# Substitutions in a minibinder against ribonuclease H

The target was ribonuclease H: MRKLWTDGSASPNPGPGGFSVIEDKKPVAMGREDLTTNIRMEGSAILEALKVLAGEEAEIWTDSEFWINVLTKWAPSWEKNGWKKKSGPIKNLSLVKKVFKAYREANAKLVWVRGHNGTTENELADEWANKAREKTSFPGLEILTVKTSEE

The starting binder was: QEEYAKSLSTDELKIFIKKSENAIKARRVMIAEYKGKDPKGAGKSEDNLAMYLEDLAALKAELARRQ

Predicted complex (target, then binder):
């Protein structure tokens, strides 16, 4: 079974951001956006991991409690309720819809890992997310330029 | 969040409220410890704090509605 580790961040937050997908202790995807947030880059990492897997059975490891809650609890309920909530608009709605659709159609499960005190692979995902933000690519791998802001 | 809270049993609501309160307390401690030392860790902890505060509000509102 394939295992992909994901991470993303913006520094400052909001600000320039990057994300990475790690498999077998090497990046298999990297991306960035000039003006973004931690949450949007974490979600972009998961989305790209799902694209890399192309329907293959796998585990996607993340330290994003937000995206685990969104994908397994809240997005199913929001979809049933017409993509709205009483407390205000759903932030990052366009990205939420994209990631949820990809996740729902995938054959992957999310696994949570504690950030900053997790496995070597989670630390590599953090490292290569930072390198993506700074436009430093892994040899032979292009840094994707993504657009996650509401349009 | 509100709709998800409505799907839970009253016992589940009480458990998740306690878990959210503990998570909020832990995140406030982490933010204080990371301040000035680990801005990235602080930022992610602030995102989690905001999320748990919103989740807790929805859970408490649903429990109160059931009276």
């Amino acid at each position: 079974m394939r295992k992909l580790w994901t991470d993303g961040s913006a520094s400052p937050n909001p600000g320039p951001g990057g994300f990475s997908v790690i498999e077998d202790k090497k990046p298999v995807a990297m991306g960035r956006e000039d003006l973004t947030t931690n949450i949007r880059m974490e979600g972009s990492a998961i989305l790209e991991a799902l694209k890399v897997l192309a329907g293959e059975e796998a585990e996607i490891w993340t330290d994003s409690e937000f995206w685990i809650n969104v994908l397994t609890k809240w997005a199913p309920s929001w979809e049933k309720n017409g993509w709205k909530k009483k407390s205000g608009p759903i932030k990052n709605l366009s990205l939420v819809k994209k990631v949820f659709k990809a996740y729902r159609e995938a054959n992957a499960k999310l696994v949570w890992v504690r950030g900053h005190n997790g496995t070597t692979e989670n630390e590599l995902a953090d490292e290569w997310a930072n390198k993506a933000r700074e436009k430093t690519s892994f040899p032979g791998l292009e840094i994707l330029t993504v657009k996650t802001s509401e349009e | 969040q509100e709709e998800y809270a409505k799907s839970l049993s009253t016992d589940e609501l009480k458990i998740f409220i306690k878990k959210s309160e503990n998570a909020i307390k832990a995140r406030r401690v982490m933010i204080a410890e990371y301040k000035g030392k680990d801005p990235k860790g602080a930022g992610k902890s602030e995102d989690n704090l905001a999320m748990y505060l919103e989740d807790l509000a929805a859970l408490k509102a649903e429990l109160a509605r059931r009276q």

All structures and binding outcomes here were predicted by computer modelling of the interface, and none was measured.

## Round 1

The first substitution was aspartate 38 to asparagine, in a binder loop that grazed the target's His116. It left the predicted hold looser than the starting design's. The variant could not be placed reliably, and so faint an original contact offered little explanation.

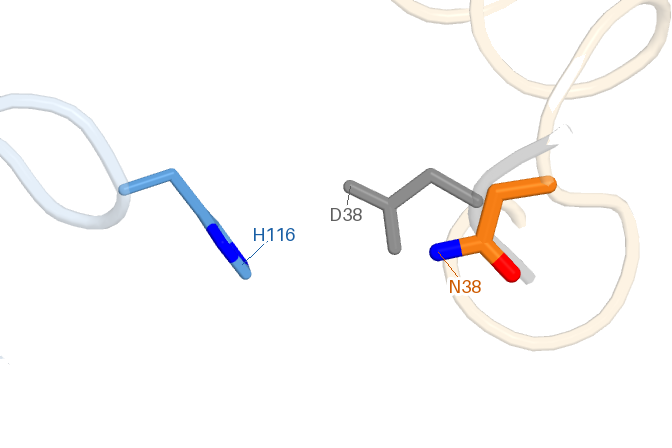
Aspartate 38 (gray) to asparagine (orange), overlaid on the earlier pose, with target His116 in blue. These views use one predicted model apiece and draw its polar contacts as dashes; the text goes by what most predictions agree on, which may be fewer bonds.

## Round 2

Lysine 44 to leucine, in the binder's third helix, replaced a residue that formed salt bridges with target Asp7, Glu42 and Asp63 and hydrogen-bonded to the Gly8 backbone. I'd call it a loser for predicted binding. No dependable pose emerged; presumably leucine left that acidic cluster without a countercharge.

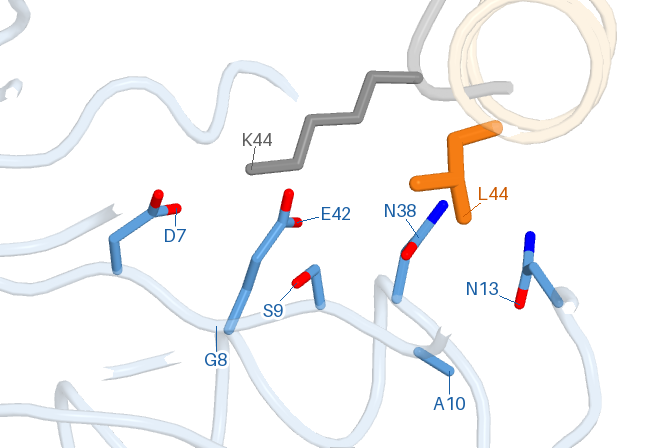
Lysine 44 to leucine, overlaid on the earlier pose, with target Asp7, Gly8 and Glu42.

## Round 3

Phenylalanine 16 to glutamate changed a second-helix residue with no consistent target contact. The prediction was an improvement, and the variant became the current lead. Glu16 formed a salt bridge with target Lys73, which probably outweighed the loss of binder Glu3's packing against target Ser77.

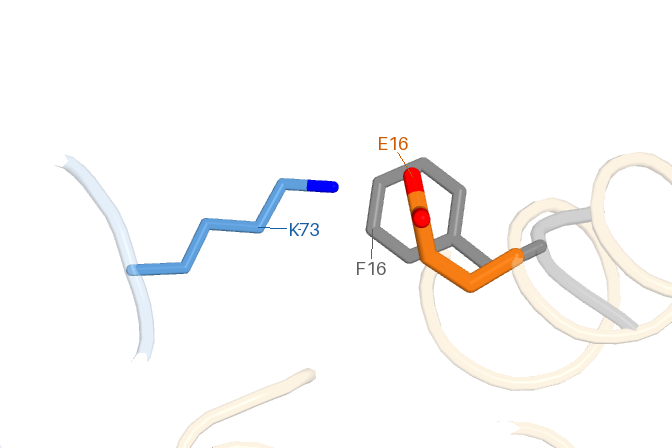
Phenylalanine 16 to glutamate, with target Lys73.

## Round 4

Glutamate 2 to asparagine altered a first-helix residue that, in the current lead, only brushed target Lys85 and Lys86. The variant was predicted to engage the target about as strongly as the lead and was not kept. Asn2 rested against Lys86, apparently adding little.

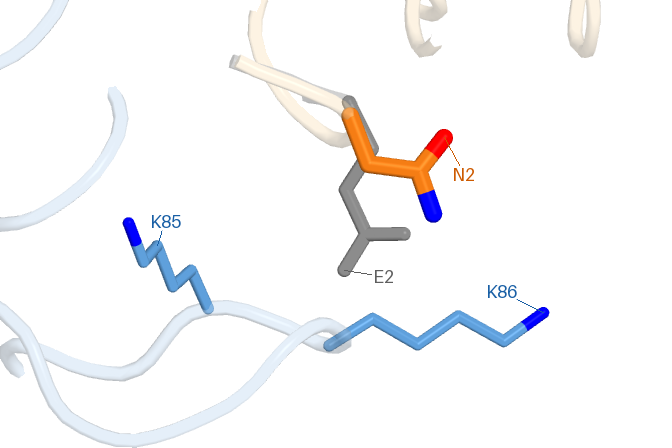
Glutamate 2 to asparagine, with target Lys85 and Lys86.

## Round 5

Aspartate 47 to asparagine neutralized a third-helix residue that hydrogen-bonded to target Asn38 and lay against Ile39. The modelled hold became far looser, and the binder's placement was uncertain. Since the side chains are similar in size, the site probably favored the carboxylate's charge or its hydrogen-bond acceptors.

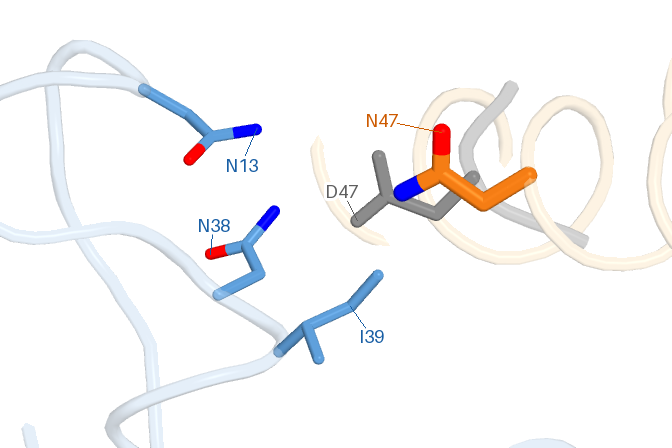
Aspartate 47 to asparagine, with target Asn13, Asn38 and Ile39.

## Round 6

Tyrosine 52 to phenylalanine removed the hydroxyl from a third-helix residue that both packed against and hydrogen-bonded to target Glu65. I'd count this as a predicted loss. There was no trustworthy pose to inspect, but the missing hydrogen bond was the likely cause.

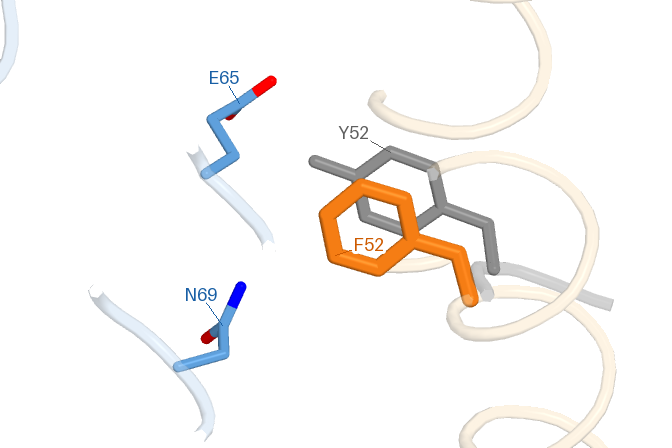
Tyrosine 52 to phenylalanine, with target Glu65 and Asn69.

## Round 7

Aspartate 47 to proline revisited the binder's contact with target Asn38 and Ile39. The computed result was a large setback, with no settled pose. Proline lacks both the carboxylate and a backbone amide hydrogen, so it may have disrupted the helix as well as the contact.

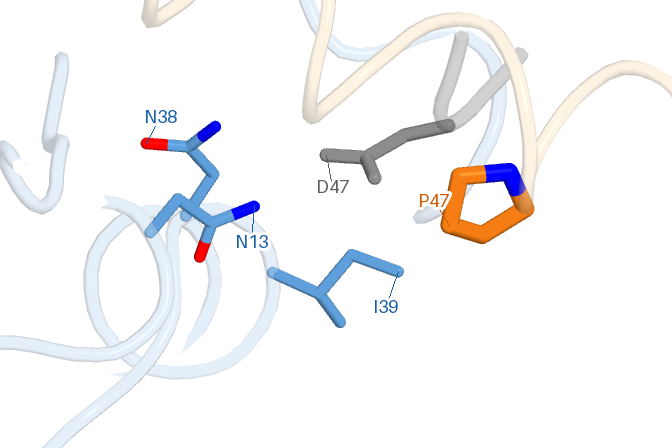
Aspartate 47 to proline, with target Asn13, Asn38 and Ile39.

## Round 8

Lysine 44 to proline replaced the partner of target Asp7, Glu42 and Asp63, which also contacted Gly8 and Asn38. The variant was expected to engage far less strongly than the current lead and could not be positioned reliably. Helix distortion on top of the lost charge could explain a larger penalty than leucine's.

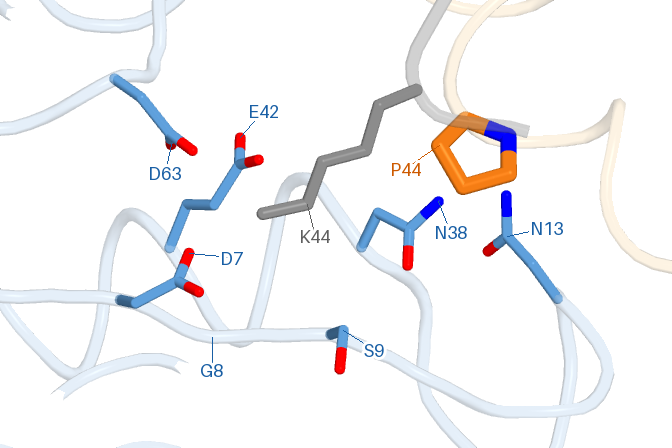
Lysine 44 to proline, overlaid on the earlier pose, with target Asp7, Glu42 and Asp63.

## Round 9

Aspartate 55 to tyrosine changed a third-helix residue lying against target Trp74. The predicted hold tightened, and Tyr55 joined Glu16 in the current lead. The tyrosine also packed against Trp74, while binder Asn48 lost its packing with target Glu65. An aromatic ring probably suited the tryptophan's broad surface better than a small, charged group.

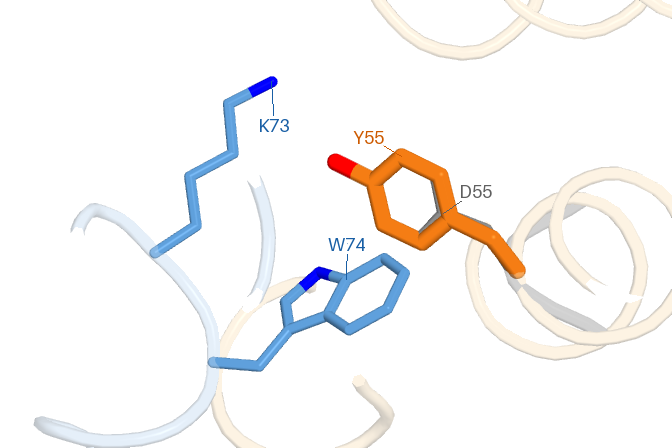
Aspartate 55 to tyrosine, with target Lys73 and Trp74.

## Round 10

Lysine 44 to arginine put a different cation at the position contacting the target's acidic cluster, Gly8 and Asn38. I'd mark it down as a loss in modelled binding. Arginine kept the salt bridges and the backbone hydrogen bond, but not the packing against Asn38. Charge alone seemed insufficient; lysine's compact tip may have fitted better.

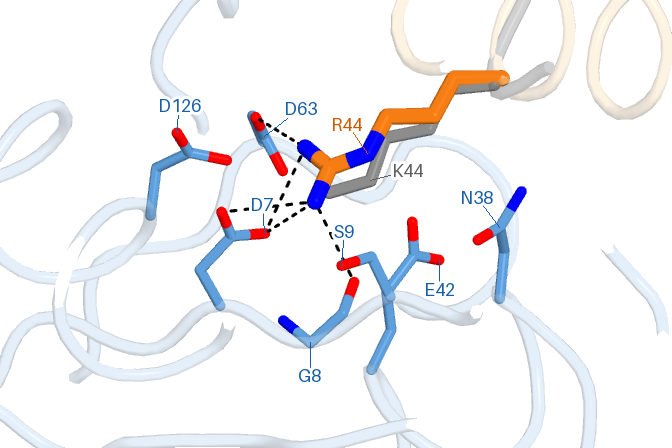
Lysine 44 to arginine, with target Asp7, Gly8, Asn38, Glu42 and Asp63.

## Round 11

Glutamate 3 to aspartate came together with glutamate 54 to arginine. In the first helix, Glu3 had leaned on target Asn81; in the third, Glu54 had salt-bridged to target Lys85 and hydrogen-bonded to Ser87. The pair was a large predicted setback and gave no reliable pose. Repulsion between arginine and Lys85 was plausible, but neither substitution was tried alone.

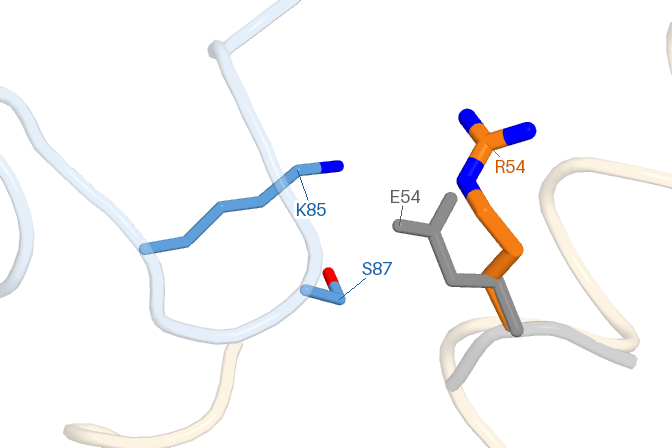
Glutamate 54 to arginine, overlaid on the earlier pose, with target Lys85 and Ser87.

## Round 12

Glutamate 2 to aspartate was paired with aspartate 47 to asparagine. In this lead, Glu2 hydrogen-bonded to target Ser87, while Asp47 bonded to target Asn13 and Asn38 and touched Ile39. The variant's computed engagement was weaker than the lead's.

Asp2 packed against target Lys86 and bonded to its backbone, Asn47 only skimmed the aspartate's partners, and binder Lys40 lost its packing against target Ser9. Round 5 made Asn47 the likelier cause. The penalty was milder here, but the lead had also changed, so Asp2 could not be credited.

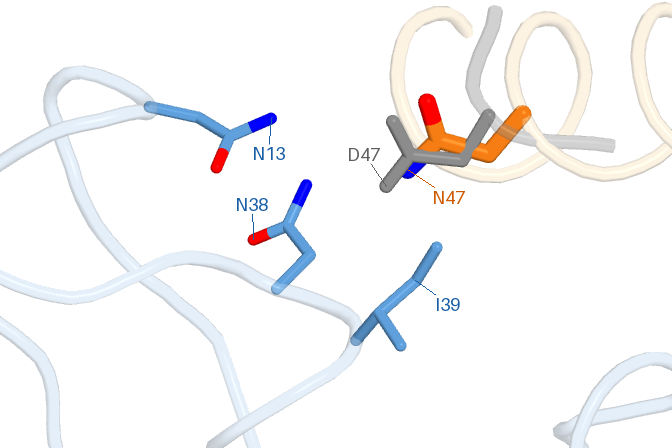
Aspartate 47 to asparagine, with target Asn13, Asn38 and Ile39.

## Round 13

Lysine 6 to leucine accompanied tyrosine 55 to lysine. Lys6, in the first helix, had sat near the like-charged target Lys86, and Tyr55 against target Trp74. Together they left the predicted hold much looser, with the pose unresolved. Losing the aromatic contact may have outweighed any relief of repulsion, though the effects could not be separated.

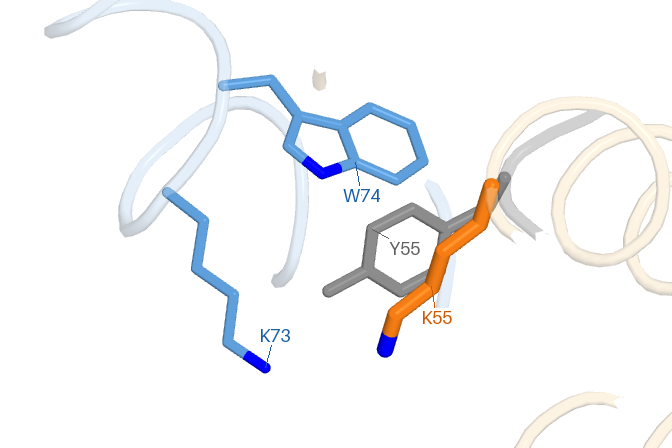
Tyrosine 55 to lysine, with target Lys73 and Trp74.

## Round 14

Tyrosine 52 to leucine replaced the ring and hydroxyl that met target Glu65. I'd call this a heavy loss in predicted binding. Leu52 scarcely reached Glu65, and new contacts elsewhere did not compensate: binder Tyr34 hydrogen-bonded to the target's Gly115 backbone, and binder Lys44 packed against target Glu42. Giving up both packing and hydrogen bond probably made leucine costlier than phenylalanine.

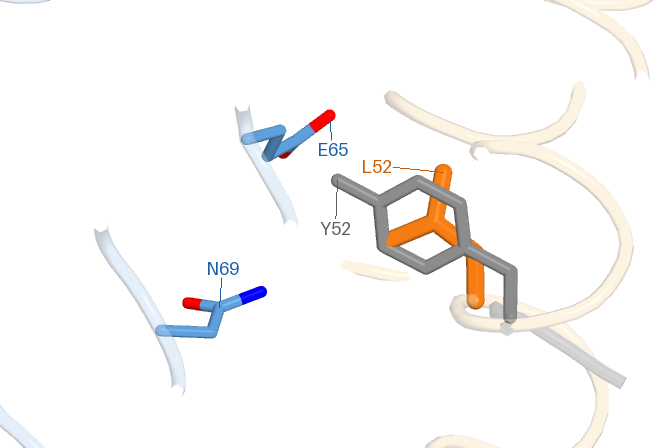
Tyrosine 52 to leucine, with target Glu65 and Asn69.

## Round 15

Lysine 6 to phenylalanine and tyrosine 52 to phenylalanine changed the neighbors of target Lys86 and Glu65, respectively. The modelled outcome was a setback. Phe6 found no lasting contact, and Phe52 packed against Glu65 without a hydrogen bond. As in round 6, the missing hydroxyl was a likely explanation.

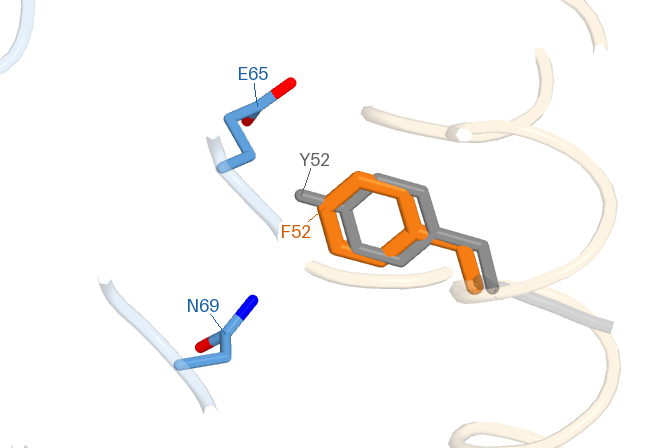
Tyrosine 52 to phenylalanine, with target Glu65 and Asn69.

## Round 16

Aspartate 47 to isoleucine put a hydrophobic residue where the binder had bonded to target Asn13 and Asn38 and touched Ile39. Predicted engagement fell far below the current lead's. Ile47 lay against Asn38 and Ile39, suggesting that packing could not stand in for the carboxylate's hydrogen bonds.

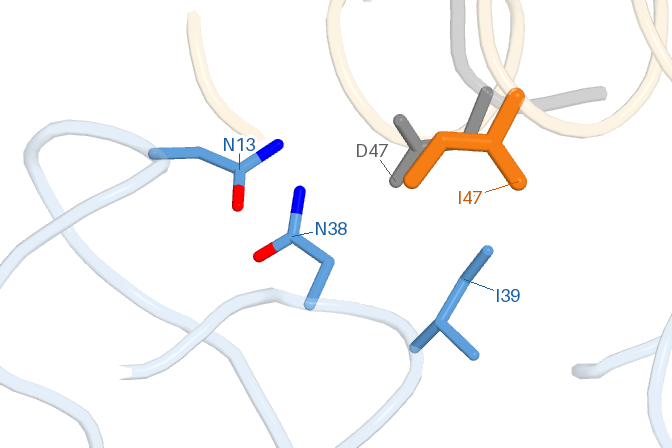
Aspartate 47 to isoleucine, with target Asn13, Asn38 and Ile39.

## Round 17

Tyrosine 55 to glutamate exchanged the ring against target Trp74 for an acid. The computed hold loosened. Glu55 still touched Trp74, while binder Lys40 gained a hydrogen bond to target Ser9 and binder Asn48 regained packing with target Glu65. Like the original aspartate, glutamate seemed a poorer partner for tryptophan than tyrosine was.

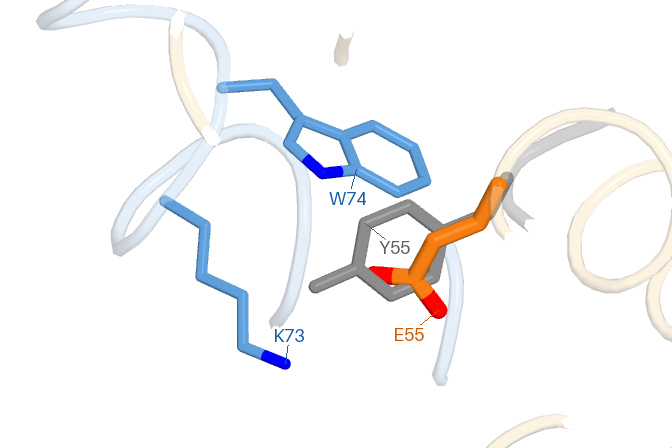
Tyrosine 55 to glutamate, with target Lys73 and Trp74.

## Round 18

Arginine 27 to methionine changed a second-helix residue salt-bridged to target Glu65. I'd judge it a loser for predicted affinity. Met27 made only glancing contact with Glu65, so the lost charge pairing was probably responsible.

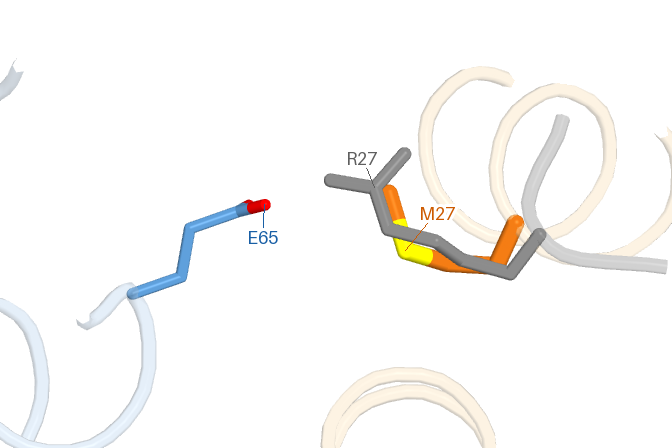
Arginine 27 to methionine, with target Glu65.

## Round 19

Glutamine 1 to methionine came with glycine 43 to serine. The N-terminal Gln1 had rested against target Trp74 and Trp78, while Gly43, in the third helix, had hardly reached target Asn13 and Asn38. The prediction was a large improvement, and both substitutions were kept.

Met1 packed against Trp74 alone, and Ser43 hydrogen-bonded to both asparagines. Serine may have extended the polar network around binder Asp47, and methionine may have suited the tryptophan, but neither contribution was isolated.

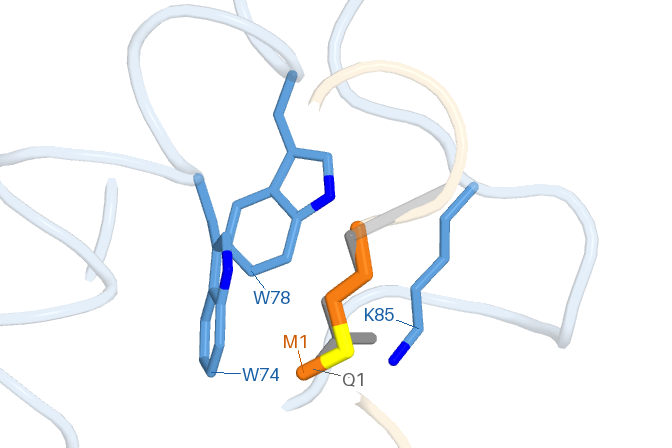
Glutamine 1 to methionine, with target Trp74, Trp78 and Lys85.

## The final design and what the target favored

The best design came from round 19, carried Met1, Glu16, Ser43 and Tyr55, and was predicted to bind far better than the start.

Its sequence was: MEEYAKSLSTDELKIEIKKSENAIKARRVMIAEYKGKDPKGASKSEDNLAMYLEYLAALKAELARRQ

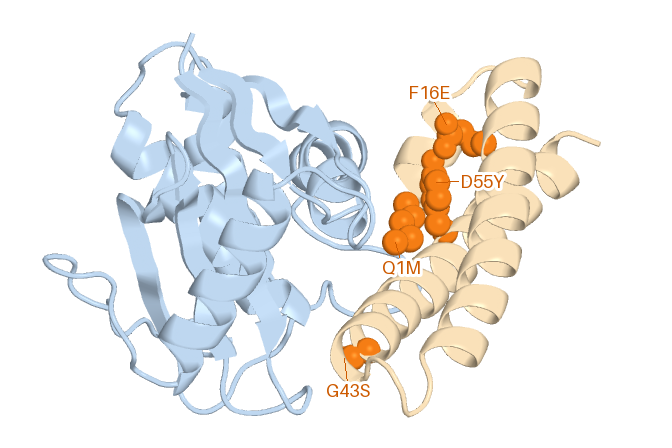
The final complex, with the target pale blue, the binder pale orange and side chains differing from the start as orange spheres.

The binder's third helix carried most of this confidently modelled interface. The predictions favored lysine at 44 for the target's Asp7, Glu42 and Asp63, and aspartate at 47 for its Asn13 and Asn38. Target Glu65 was best served by tyrosine at 52, with both ring and hydroxyl, and a positive charge at 27. Target Trp74 preferred an aromatic residue at 55, and Lys73 an acid at 16. Binder Met1 and Ser43 were favored as a pair, and the case for keeping Glu54 opposite target Lys85 also rested on a paired change.

The predictions argued against proline at binder positions 44 and 47, and against trading the charged or hydrogen-bonding anchors for hydrophobic residues. Even close relatives, namely arginine at 44, asparagine at 47 and phenylalanine at 52, weakened modelled binding. The gains came from leaving those anchors alone and giving underused or poorly matched positions a side chain suited to the neighboring target surface.